# Nanobody design against Heyndrickxia ADP-ribose pyrophosphatase

A lone tyrosine, set on a strand near a glutamate-rich helix, marked the binding site on the target, ADP-ribose pyrophosphatase from Heyndrickxia. All structures and binding effects here were computed rather than measured, and may be mistaken.

Target sequence: MLYHNLAVVVMVKNNDGKILLVDHPYRGWEFPGGYVNRGETIKEAAIREVEEETGIHIIISKFLGIEQDVEKMTCIIILEGATVSGELIHSDEHKGVEYFSVDEALNKMEIQKYKERLKHCVMEENIPFVL

Starting nanobody: QVQLVESGGGVVQPGRSLRLSCAASGFTFSSARMGWYRQAPGKQRELVAYIGGRSSYTRYADSVKGRFTISRDNSKNTMYLQMNSLKPEDTAVYYCARRLGGFSSELYWGQGTQVTVSS

In silico complex, binder last:
Amino acid sequence: MLYHNLAVVVMVKNNDGKILLVDHPYRGWEFPGGYVNRGETIKEAAIREVEEETGIHIIISKFLGIEQDVEKMTCIIILEGATVSGELIHSDEHKGVEYFSVDEALNKMEIQKYKERLKHCVMEENIPFVL
Amino acid sequence: QVQLVESGGGVVQPGRSLRLSCAASGFTFSSARMGWYRQAPGKQRELVAYIGGRSSYTRYADSVKGRFTISRDNSKNTMYLQMNSLKPEDTAVYYCARRLGGFSSELYWGQGTQVTVSS
């Protein structure tokens, strides 16, 4: 295979500076996101995945960085989004959806890689990052 | 246990309309991400139309934009594809699909329904 998959995840922030997470049944609390579909831009995929997973409509405010999962041949674009409208409703793909402060989110996340992602996202001197 | 049953296919003249239906069971339909795909003879199966789990988001292949409309009725667990201004190149087997989202590539398929557009 000559191609990598393209994916996007979004640090969604509300007006109080809390971040939006979804509770995946196997991975635990994580940023909303997913694969970029054929014919879809990165921004379109980000907005779509957040709405479908959380019920929240967002705008994209900032590019934060890139992660590469070499084993899964996936390039992951990390964006920041700001809430516009909607009500929290998770899909049956997740166990829950909730806003957390950054400290709460770091305590809730179980996967170390996701904790490191969040730490980079909130440190202005690290943005943009390549991991 | 996921079941998807397409109906509404047939043979029609160019310029006519058809409406496809997909009856769904075995999962929570109202939040499910759904799509219509088609496969013409000798070609790969392609996405025709997508509808998000809350019906707030739709997307179409360029070849059908403005002519086809995807919709859903959550009270009937049914997805639809309204196909207007049909062309011979729309001839294909049309499949209803349930799509998992996020980082999943899993698709659940119906049996397909034949649409033939010929004069």

Numbering ran sequentially along each chain, without an antibody scheme. In the starting model, the binder's Arg33 in CDR1 formed salt bridges with target Glu49, Glu52, Glu53 and Glu93. CDR2 lay along the helix, while CDR3 reached the strands around target Tyr35. Each variant made one swap in the reference, meaning the best binder up to that point.

1. Against the starting reference, Gly102Thr lost heavily on predicted binding. This CDR3 glycine had formed a backbone-to-backbone hydrogen bond with target Tyr35, and with threonine the binder could not be placed reliably. A branched side chain probably crowded the site or disfavored the loop's shape.

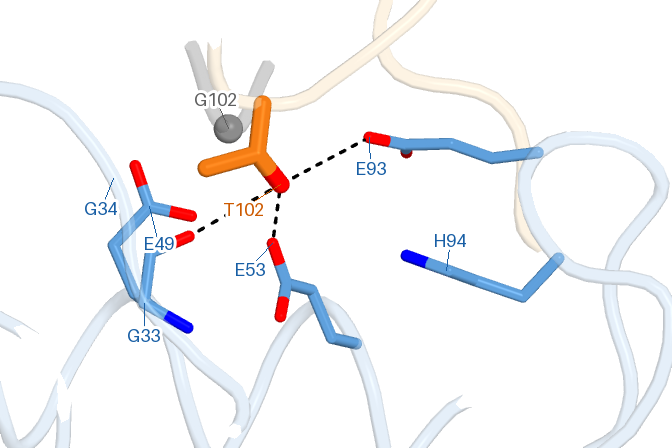
Gly102Thr, with the old residue in gray, the new side chain in orange and target residues, including Gly33, Gly34 and Glu49, in blue. These views use one predicted model apiece and draw its polar contacts as dashes; only those that persist from model to model count as bonds in the text.

2. The predicted binding change for Phe103His was a large decrease. The CDR3 phenylalanine had rested against target Ala7, Val9, Gly33, Gly34 and Tyr35, whereas the histidine variant gave no trustworthy model of the complex. A smaller, polar ring seemed poorly suited to this largely nonpolar patch.

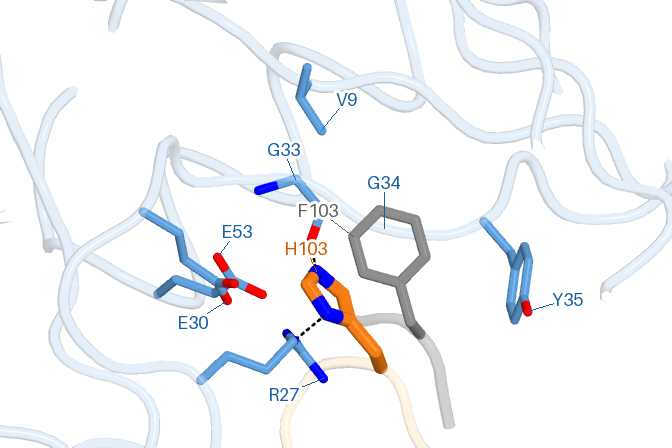
Phe103His beside target Val9, Gly33, Gly34 and Tyr35.

3. With Ser31Thr made, binding was predicted to improve. The CDR1 serine had only grazed target Asp92, while threonine settled against target Ser91, perhaps helped by its extra methyl group. Binder Thr28 also gained a hydrogen bond to target Asp92, and binder Leu100 met target Glu93. This variant became the reference.

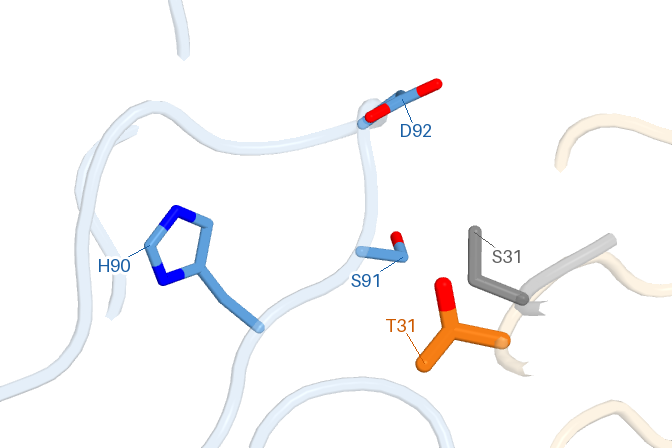
Ser31Thr near target His90, Ser91 and Asp92.

4. When Gly102Met was introduced, the modelled complex was far weaker. In the reference, the glycine backbone hydrogen-bonded to target Tyr35 and Glu49, but with methionine the binder's placement became uncertain. Since a flexible, unbranched side chain also fared badly, the position probably had little room for any.

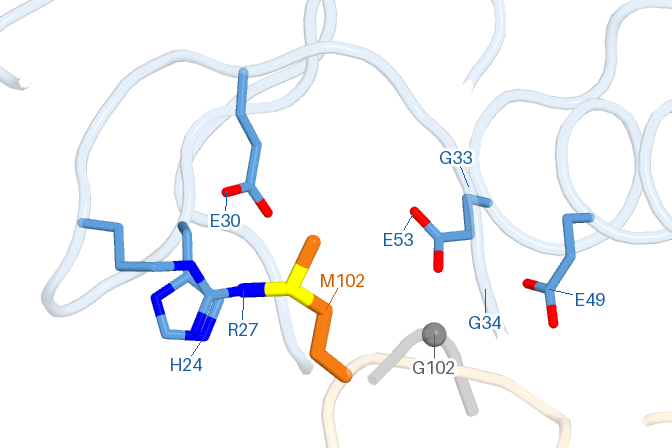
Gly102Met among target Gly33, Gly34, Glu49 and Glu53.

5. Against the reference, Gly101Lys lost by a wide margin on predicted binding. This CDR3 glycine had hydrogen-bonded through its backbone to target Glu93. Although lysine could in principle pair with that acid, no dependable binding arrangement emerged, suggesting that space or backbone freedom mattered more than charge.

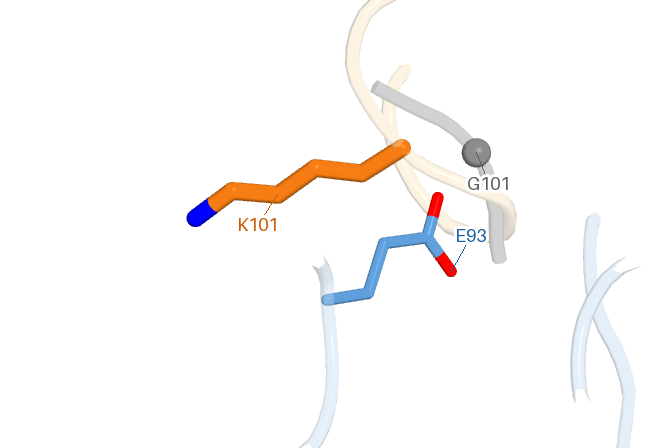
Gly101Lys next to target Glu93.

6. The computed binding change for Ser105Arg was an increase. Serine at this CDR3 position had made no lasting contact, whereas arginine hydrogen-bonded to target Asn5 and lay against target Tyr35. Its length and polar tip apparently let it cover the ring while reaching the amide. The swap was carried forward alongside Thr31.

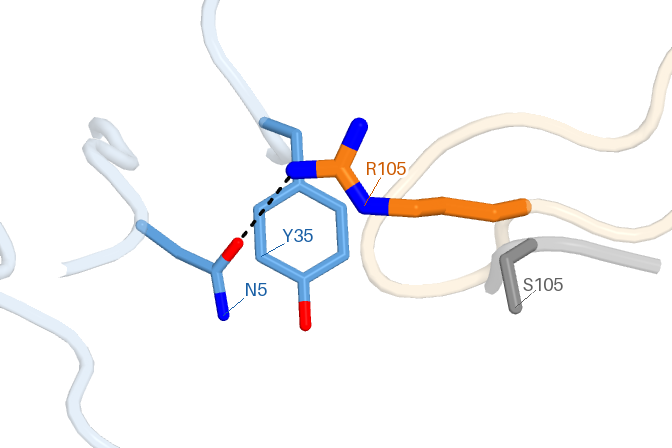
Ser105Arg with target Asn5 and Tyr35.

7. With Tyr50Phe made, binding was predicted to suffer. The CDR2 tyrosine had hydrogen-bonded to Glu52 on the target helix, and phenylalanine held no stable contact. The missing hydroxyl was the likely cause, and a new contact between binder Arg54 and target Gly55 did not compensate.

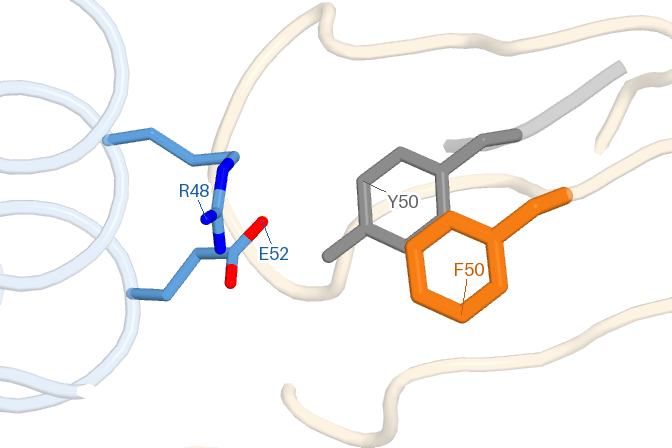
Tyr50Phe beside target Arg48 and Glu52.

8. When Arg105Leu was introduced, the predicted complex was weaker. Leucine still leaned on target Tyr35 but could not hydrogen-bond to target Asn5. Although binder Thr28 gained packing against target Asp92, the result suggested that nonpolar contact alone was not enough at position 105.

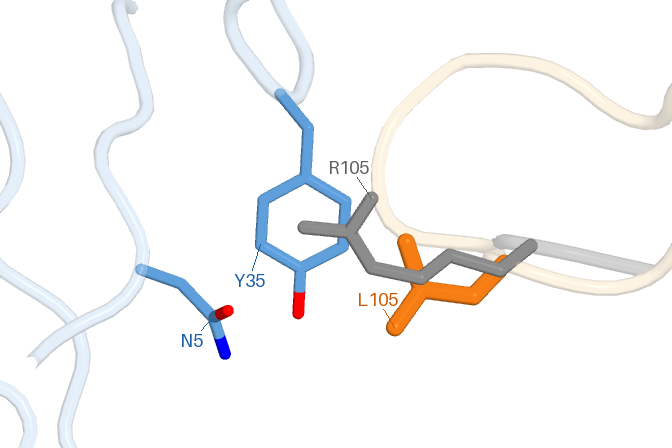
Arg105Leu near target Asn5 and Tyr35.

9. Against the reference, Thr28His roughly tied on predicted binding. The CDR1 threonine had hydrogen-bonded to target Asp92 through its backbone and side chain, while histidine merely brushed that residue. Those bonds therefore appeared to contribute little. The reference kept threonine.

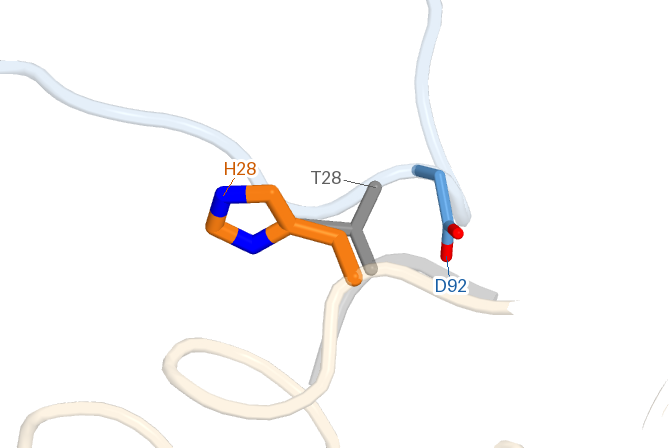
Thr28His next to target Asp92.

10. The predicted binding change for Gly53Pro was a large increase. The CDR2 glycine had lacked a persistent contact, whereas proline nestled against target Glu52. Neighboring binder Arg54 left target Ile89, gaining a salt bridge with target Glu51 and hydrogen bonds to the backbones of Glu51 and Glu52. Proline restricts backbone motion, so it may have held the loop in a shape that suited the helix. This variant became the reference.

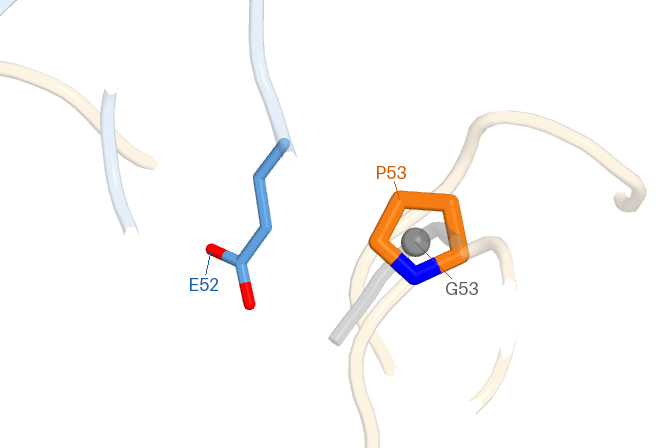
Gly53Pro beside target Glu52.

11. With Leu107Ile made, expected binding was essentially untouched. Neither side chain at this CDR3 position engaged the target consistently, which probably explained why the change in branching mattered so little. Leucine stayed.

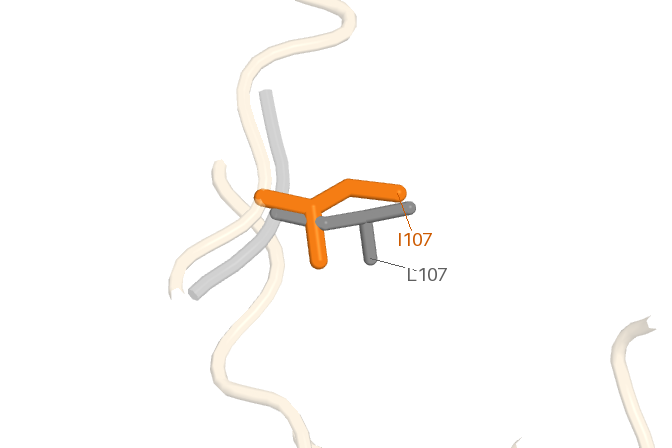
Leu107Ile, with no target residue close enough to be drawn.

12. When Tyr57Asp was introduced, the modelled complex was much weaker. The CDR2 tyrosine had covered Ile47, Arg48 and Glu51 on the target helix. Aspartate retained only the Arg48 packing and brought a negative charge near target Glu52. Lost surface contact and repulsion probably both contributed.

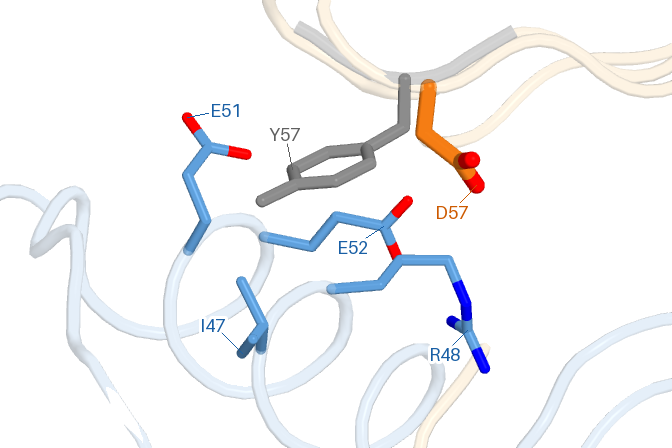
Tyr57Asp with target Ile47, Arg48, Glu51 and Glu52.

13. Against the reference, Arg105Pro lost on predicted binding. Proline kept neither the hydrogen bond to target Asn5 nor the contact with target Tyr35. Binder Phe103 picked up target Gly33, but binder Gly102 lost its bond to target Glu49. As with leucine, the absence of arginine's long polar side chain was a plausible cause.

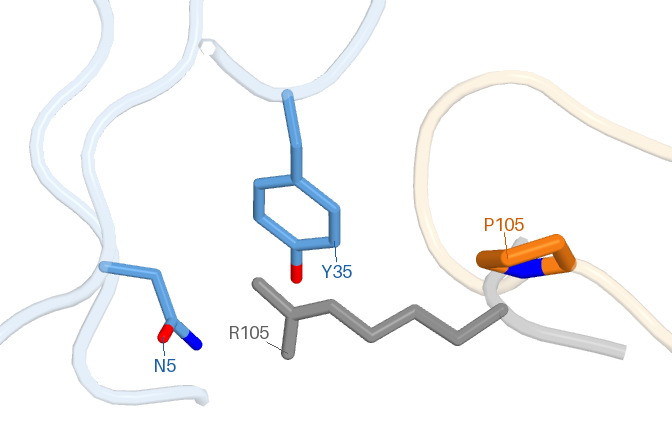
Arg105Pro beside target Asn5 and Tyr35.

14. The computed binding change for Phe103Ile was a steep decrease. Isoleucine still touched target Ala7, Gly34 and Tyr35, adding a backbone hydrogen bond to the last, but no longer reached Val9. The bonds from binder Gly102 to target Glu49 and from binder Arg105 to target Asn5 also disappeared. New contacts from binder Thr31 to target Asp92, and from binder Arg59 and Arg105 to target Asn37, did not offset this. Taken with the histidine variant, the patch appeared to need a large nonpolar ring.

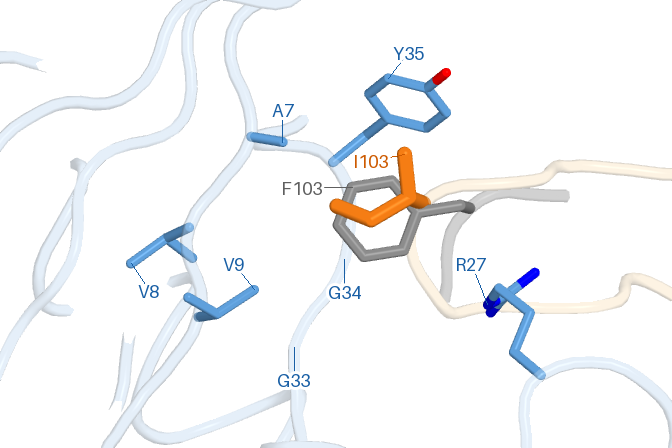
Phe103Ile among target Ala7, Val9, Gly34 and Tyr35.

15. With Gly101Ser made, predicted binding was compromised. Serine sat against target Glu93 without glycine's backbone hydrogen bond. Binder Gly102 switched its bond from target Glu49 to Glu93, binder Leu100 lost contact with Glu93, and binder Phe103 gained target Gly33. Even a small side chain seemed to disturb the loop, though less severely than lysine.

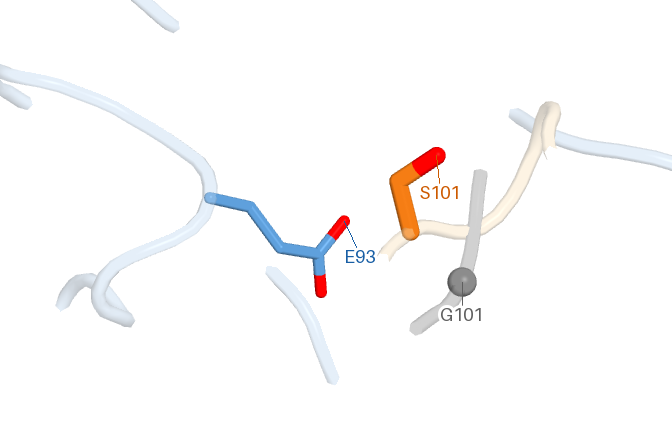
Gly101Ser near target Glu93.

16. When Thr28Lys was introduced, the modelled complex was about as tight as before. Threonine only skimmed target Asp92 in this reference, and lysine hydrogen-bonded to it through the backbone without forming a salt bridge. Side-chain identity again seemed unimportant here, and the swap was not kept.

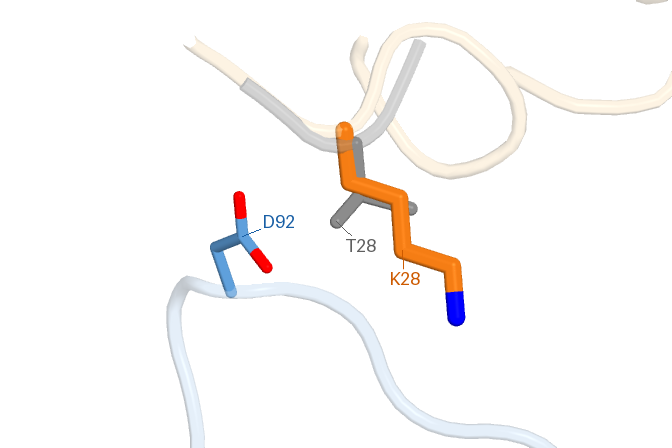
Thr28Lys beside target Asp92.

The best design overall was variant 10, which combined Ser31Thr, Gly53Pro and Ser105Arg. It had a confidently modelled interface and was predicted to bind far better than the starting nanobody.

Final sequence: QVQLVESGGGVVQPGRSLRLSCAASGFTFSTARMGWYRQAPGKQRELVAYIGPRSSYTRYADSVKGRFTISRDNSKNTMYLQMNSLKPEDTAVYYCARRLGGFSRELYWGQGTQVTVSS

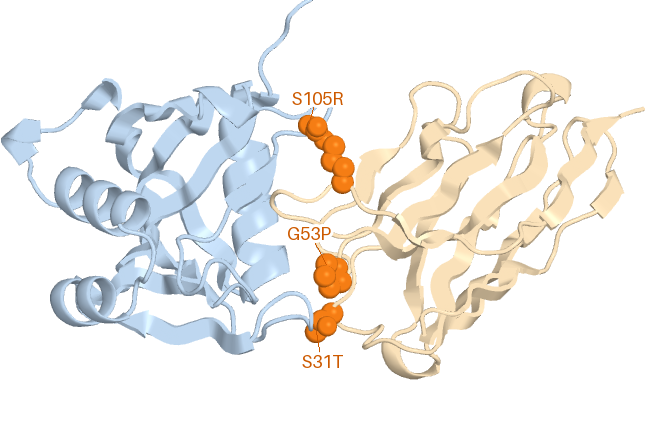
The whole final complex, with the target in pale blue, the binder in pale orange and the side chains from Ser31Thr, Gly53Pro and Ser105Arg as orange spheres.

At the target's strands, the predictions favored a CDR3 with glycines at 101 and 102, whose backbones bonded to target Glu93, Glu49 and Tyr35, followed by a large nonpolar ring at 103. Position 105 did best with a long hydrogen-bond donor, arginine, spanning target Tyr35 and Asn5.

Along the acidic helix, they favored binder Tyr50 for its hydroxyl, Pro53 for its compact, rigid ring and Tyr57 for its broad aromatic face. Binder Arg33 and Arg54 supplied complementary charge, although neither was varied. Threonine at binder position 31 suited the target loop around Ser91, while positions 28 and 107 were indifferent to the swaps tried.

The changes to avoid, according to the predictions, were adding side chains at 101 or 102, making 103 smaller or more polar, removing the hydrogen-bonding groups at 50 or 105, and placing an acid at 57 beside the target's glutamates.